Side-chain swaps in a minibinder against an iron-type alcohol dehydrogenase domain

This site asks a binder to cover aromatic and other nonpolar surfaces while accommodating the charges and exposed backbone among them. It belongs to an alcohol dehydrogenase iron-type/glycerol dehydrogenase GldA domain-containing protein, and the binder has 77 residues. All structures and binding effects described here are computed, not measured.

Target sequence: MKDFQLRNDTKLLLRNDPITDLKKFTAEKKVMFVYGSGSVKRNDCYDDVNKAVSSSNGKLYELGNASREFSDIEKGIRLVKEHQIDLVIGAGGASVMDAAKLVAFGAYHSENLWDDYVKGEKDPYGLEKMPLVLIPTYPSSGSEYGLGAVAADARTDDFGTAYGIVADIALLVPKYSLSLGAEMTTYTGLVTLVQLSASTIGDKNPVSYDIGISLIRNVLKATKQLQDNPDDLDARGVILYGASISTSGSLGLGKEENYAYDIYQIEFVPEVLFDSSYRKALTTLFPRFLKVMAKYHTKDIQDYYKDAFGYEGNVTESAKKMVALFSELGIDMYFDGEFSAESIEQIPIASVLKQEEILDIVTDSMR

Starting binder sequence: MTEEQREVLQAFAERLNKNPGLQMAFYDQLHRALKLAKKKGKDVKLRIKVIDPETFHVTGSVEVTAQDIKEFLKEDR

Trial 1 applies K35A+R47E+H57F to the starting binder. Lys35 grazes target Glu271, Arg47 hydrogen-bonds to the backbone of target Lys119, and His57 hydrogen-bonds to target Asp123 while resting on Tyr125. The model suggests that the swaps severely hinder recognition, and the starting binder remains the current lead. No reliable pose emerges. Lost hydrogen bonds and a new negative charge near target Glu121 may contribute, but no swap is isolated.

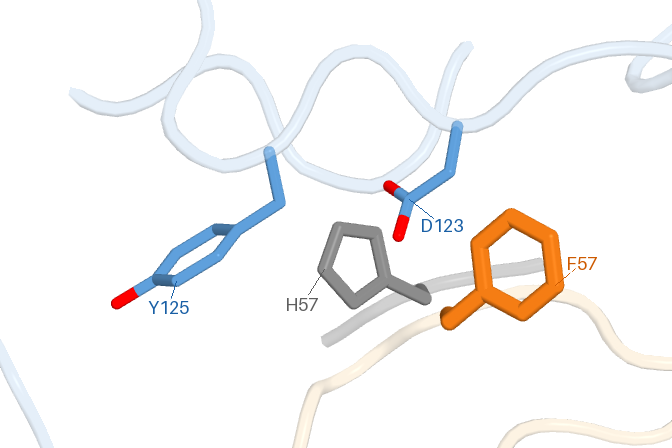
H57F is shown with target Asp123 and Tyr125, with the old side chain gray, the new one orange and target residues blue. The close-ups each come from a single predicted structure, whose polar contacts are dashed; a bond that most other predictions lack is treated as absent in the text.

Trial 2 makes L34M+K39R. Leu34 lies against target Phe268 and Pro348, and Lys39 forms a salt bridge with target Asp157. With both swaps in place, the binder is expected to bind about as well as the current lead, and neither is kept. Met34 and Arg39 retain the same partners, probably because they preserve nonpolar character and positive charge, respectively.

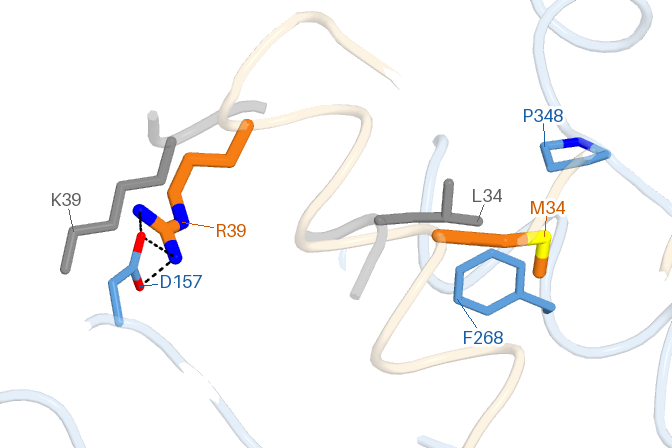
L34M+K39R is shown with target Asp157, Phe268 and Pro348.

Trial 3 makes H31R in the binder's second helix, where His31 rests on target Phe268. Introducing it raises predicted affinity, and the variant becomes the current lead. Arg31 keeps that contact and adds a salt bridge to target Glu267. Arginine probably suits this patch because its long side chain can lie along the ring while its charged tip reaches a neighboring carboxylate.

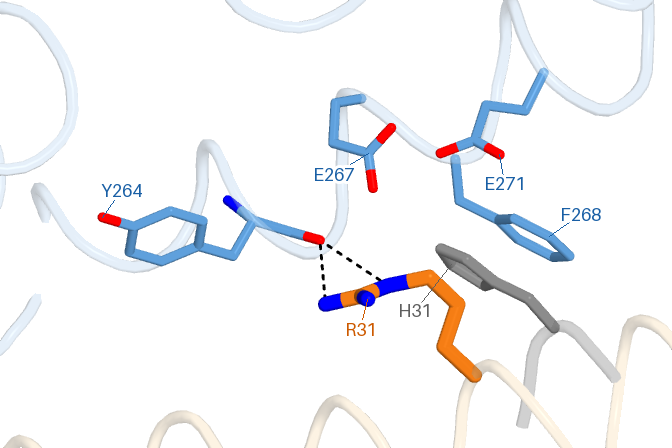
H31R is shown with target Tyr264, Glu267, Phe268 and Glu271.

Trial 4 makes K70L in the third helix, where Lys70 touches target Pro348. The model suggests that the swap hinders recognition, so it is dropped. Leu70 touches the same proline, leaving the decline unexplained by the contacts.

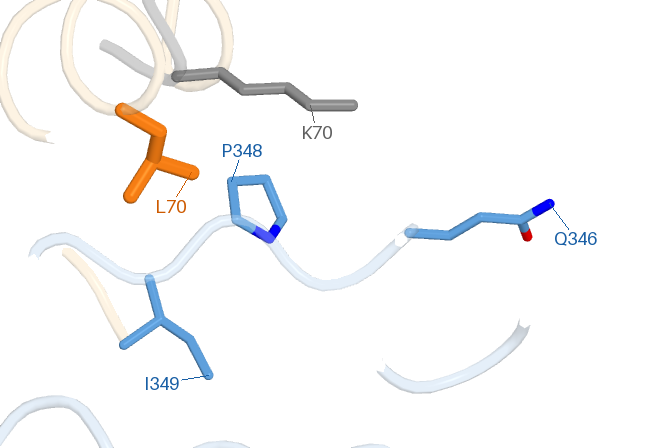
K70L is shown with target Gln346, Pro348 and Ile349.

Trial 5 makes K45Y at a loop lysine that only brushes target Lys119. With tyrosine in place, the binder is predicted to bind less well, and the current lead stands. Tyr45 finds no lasting partner, and binder Lys35 loses a salt bridge to target Glu271. The cost may therefore be indirect, arising from a shift in how the binder sits.

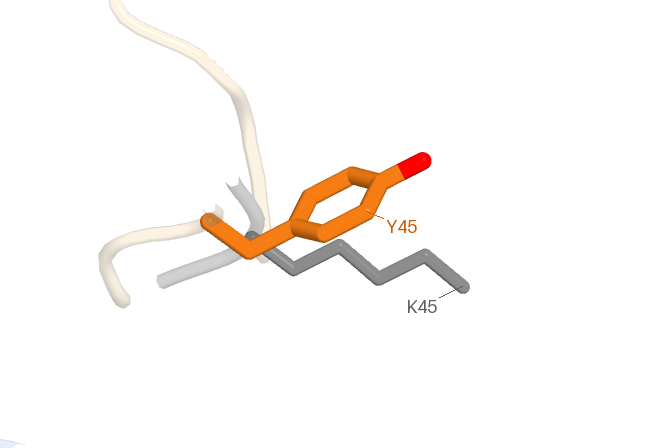
K45Y is shown with no target residue near enough to draw.

Trial 6 combines Q23Y+Q29E+A33F in the second helix. Gln23 touches target Asn258 and Tyr261, Gln29 hydrogen-bonds to target Tyr163, and Ala33 meets target Phe159. Introducing the set increases computed affinity, and all three swaps are carried forward. Glu29 lies against target Gly160 and hydrogen-bonds to both the backbone and side chain of Thr161, while neither new ring holds a steady contact in this model. The carboxylate, a good hydrogen-bond acceptor, is a plausible contributor, although its effect cannot be separated from the others.

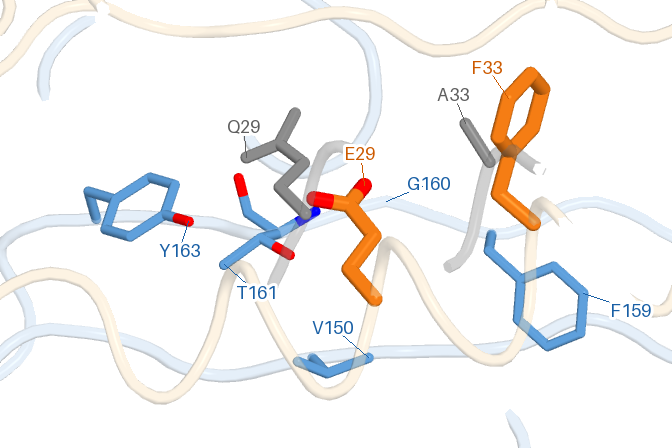
Q29E+A33F is shown with target Val150, Phe159, Gly160, Thr161 and Tyr163.

Trial 7 makes R31Y+R47I. Arg31 now bridges to target Glu267 and Glu271 and lies against Phe268 and Tyr278, while Arg47, in the first strand, hydrogen-bonds to the backbone of target Lys119. The model suggests that the pair greatly impairs recognition, and it is discarded. The variant cannot be placed with confidence. Removing two positive charges and their polar interactions is a likely cause, though either swap could dominate.

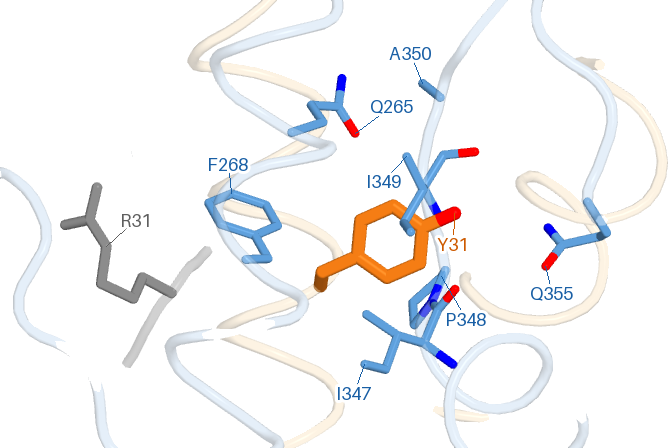
R31Y is shown laid onto the earlier design's pose, near target Gln265, Phe268, Pro348 and Ile349.

Trial 8 repeats K70L on the current lead, where Lys70 now hydrogen-bonds to target Gln346 as well as touching Pro348. With leucine in place, the binder is expected to bind better, and the swap is kept. Leu70 contacts both residues without the hydrogen bonds. The contacts do not explain the reversal from trial 4, but the swaps adopted in trial 6 may have altered this helix's surroundings.

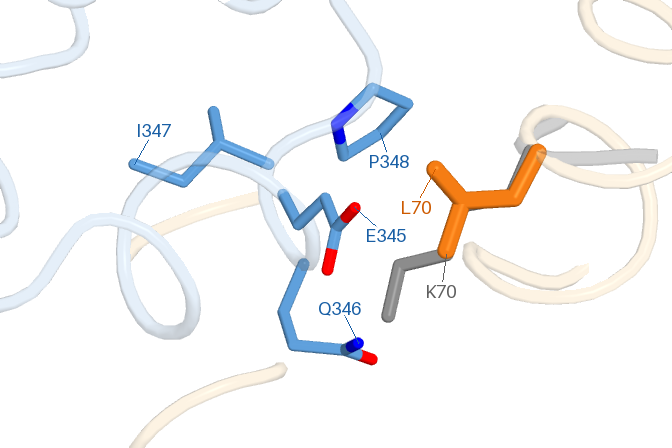
K70L is shown with target Glu345, Gln346, Ile347 and Pro348.

Trial 9 makes F33Y, adding a hydroxyl to a ring that in the current lead rests on target Phe159. Introducing it lowers predicted affinity, so Phe33 stays. Tyr33 keeps the ring contact and gains hydrogen bonds to target Lys119 and the Phe159 backbone. These gains do not account for the result; perhaps they fail to repay the cost of stripping water from the hydroxyl.

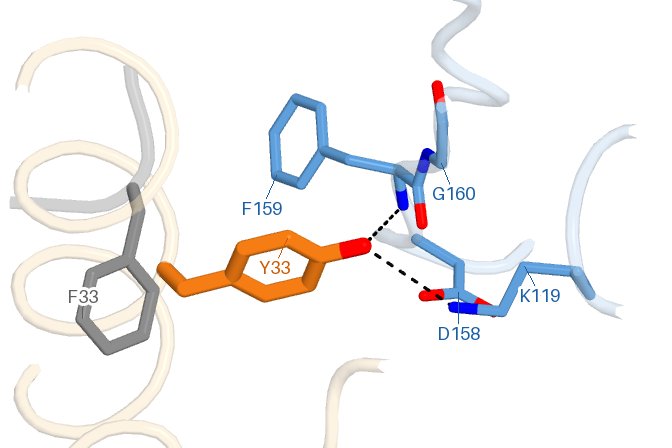
F33Y is shown with target Lys119, Asp158, Phe159 and Gly160.

Trial 10 makes L34Q+K49R. Leu34 contacts target Phe268 and Pro348. Lys49, in the first strand, lies on target Tyr163 and hydrogen-bonds to the backbones of Tyr117, Val118, Gly120 and Thr161. The model suggests that recognition is essentially unchanged, and the current lead is retained. Gln34 keeps both partners and adds a hydrogen bond to the target Pro348 backbone, whereas Arg49 loses target Tyr117 and Tyr163. Both swaps may be tolerated, or a gain may offset a loss.

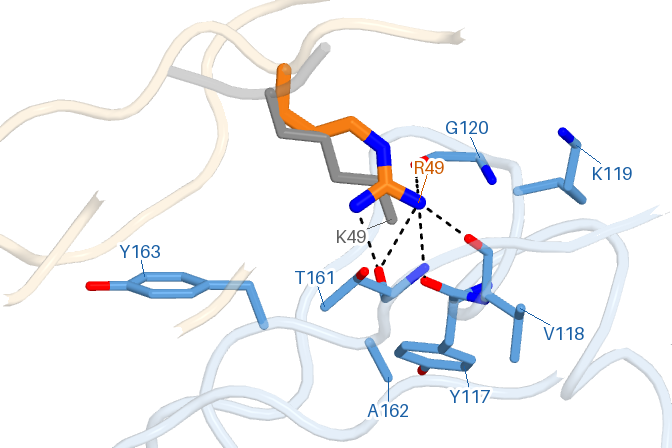
K49R is shown with target Tyr117, Val118, Gly120, Thr161 and Tyr163.

Trial 11 combines L36R+T55F+V58N. Leu36, in the second helix, sits against target Asp157 and Phe159. In the loop between the binder's strands, Thr55 skims target Arg7 and Tyr125, and Val58 touches target Asp123. With these swaps in place, the binder is predicted to bind far worse, and none is kept. Arg36 still touches target Phe159 and hydrogen-bonds to the Asp157 backbone, Phe55 only grazes target Tyr125, and Asn58 trades its contact for a hydrogen bond to the backbone of target Glu121. Binder Pro20, Ala25 and Phe26 also lose contacts, suggesting a disturbance of the second helix that cannot be assigned to one swap.

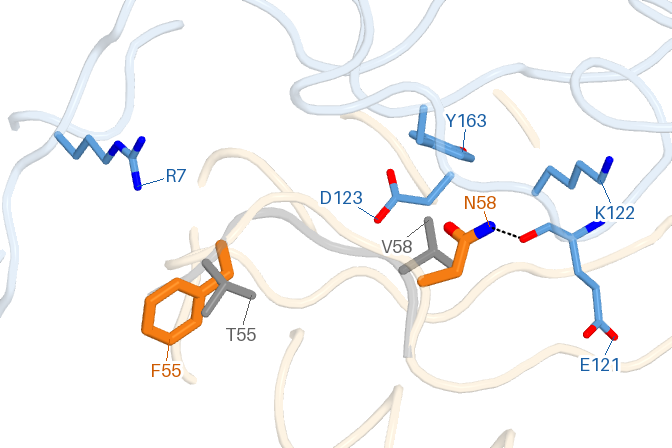
T55F+V58N is shown with target Arg7, Glu121, Lys122, Asp123 and Tyr163.

Trial 12 makes Y27R+K45R. Tyr27, in the second helix, lies against target Tyr264 and Gln265, and the backbone of Lys45 hydrogen-bonds to target Lys119. Introducing the pair decreases modelled affinity, and it is set aside. Arg27 turns to target Phe268 and Tyr278, while Arg45 merely brushes target Phe159. Loss of either the tyrosine's fit or the loop's hydrogen bond could be responsible.

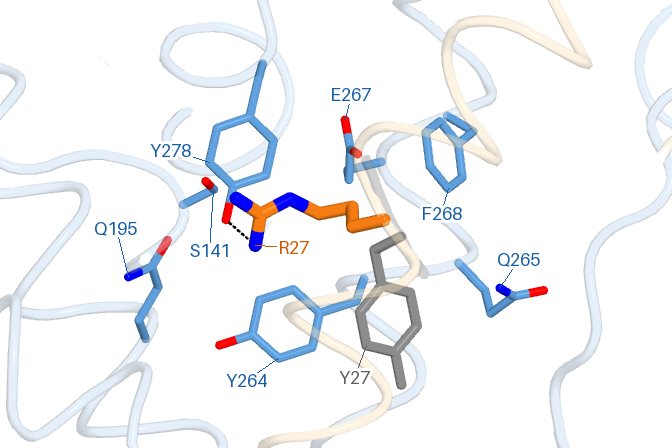
Y27R is shown with target Tyr264, Gln265, Phe268 and Tyr278.

Trial 13 makes R32L+V58I. Arg32, in the second helix, touches target Ala152 and Phe159 and sits near the positive charge of target Arg68; Val58 rests on target Asp123. The model suggests that the pair enhances recognition, and the variant becomes the current lead. Leu32 stays against target Phe159, and Ile58 keeps its contact while adding a hydrogen bond from its own backbone to target Asp123. Elsewhere, binder Arg47 gains a salt bridge to target Glu121, while binder Lys35 loses one to target Glu271. Relief of charge repulsion and a better-seated loop are both plausible reasons.

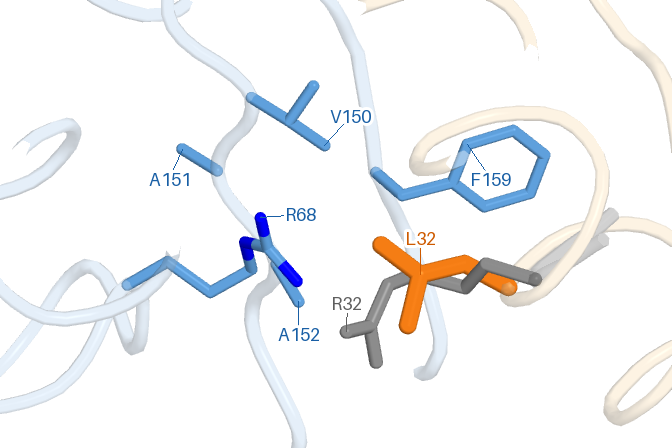
R32L is shown with target Arg68, Val150, Ala152 and Phe159.

Trial 14 makes H57N+L73R. His57 hydrogen-bonds to target Asp123 and lies against Tyr125, and Leu73, in the third helix, covers target Ile349 and Ala350. With both swaps in place, the binder is expected to bind more weakly, so the current lead stands. Asn57 scarcely reaches target Asp123, while Arg73 hydrogen-bonds to target Gln355 and the backbones of Ile344, Glu345 and Ile347. These new bonds apparently do not make up for the combined loss of histidine and leucine contacts.

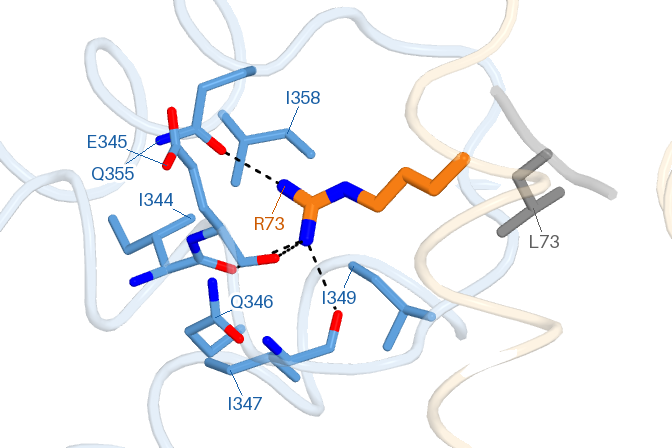
L73R is shown with target Ile344, Glu345, Ile347, Ile349 and Gln355.

Trial 15 makes T55W at the loop threonine that lightly touches target Arg7 and Tyr125. Introducing tryptophan reduces predicted affinity, and it is not kept. Trp55 has no stable partner, and binder Phe26, Tyr27 and Leu34 each lose a contact. The large ring may shift the binder without adding useful packing of its own.

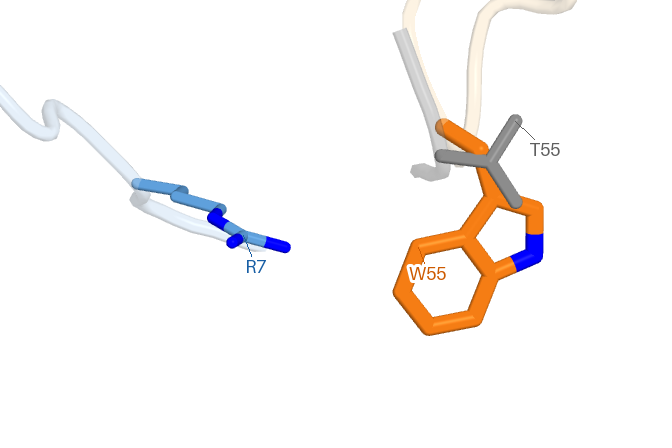
T55W is shown with target Arg7.

The best design overall comes from trial 13 and carries Q23Y+Q29E+H31R+R32L+A33F+V58I+K70L. It is predicted to bind far better than the starting binder, and its interface is modelled with confidence.

Final binder sequence: MTEEQREVLQAFAERLNKNPGLYMAFYDELRLFLKLAKKKGKDVKLRIKVIDPETFHITGSVEVTAQDILEFLKEDR

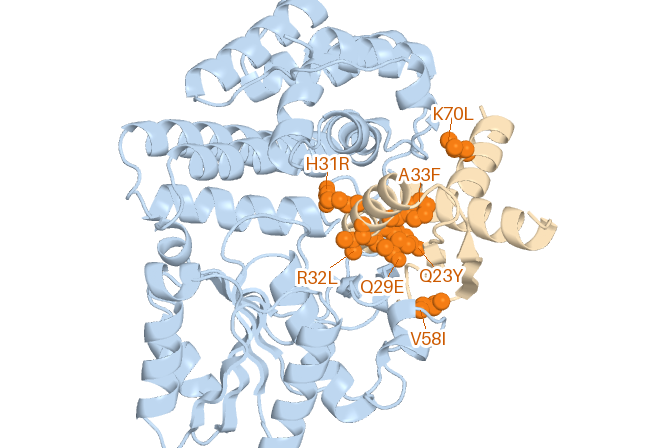
The final complex is shown with the target pale blue, the binder pale orange and the side chains that differ from the start as orange spheres.

The predictions favor a binder whose second helix matches the target's mix of rings and charges. The clearest single gain is Arg31, which spans target Phe268, Glu267 and Glu271. In the best design, nonpolar Leu32, Phe33 and Leu36 surround target Phe159, Glu29 hydrogen-bonds to target Thr161, and aromatic Tyr27 lies against target Tyr264. Beyond that helix, the favored designs keep positive Arg47 near target Glu121, a hydrogen-bond donor at position 49 facing the target backbone, His57 and a branched nonpolar residue 58 beside target Asp123, and Leu73 against target Ile349. Most of these preferences rest on combined swaps. Binder position 34 appears tolerant, and leucine at 70 helps in only one of the two backgrounds tried.

The predictions disfavor a hydroxyl on the binder's ring at 33, tyrosine at 45 and tryptophan at 55. Less directly, they argue against placing a positive residue 32 beside target Arg68, removing the arginines at 31 and 47, or trading established packing for additional hydrogen bonds.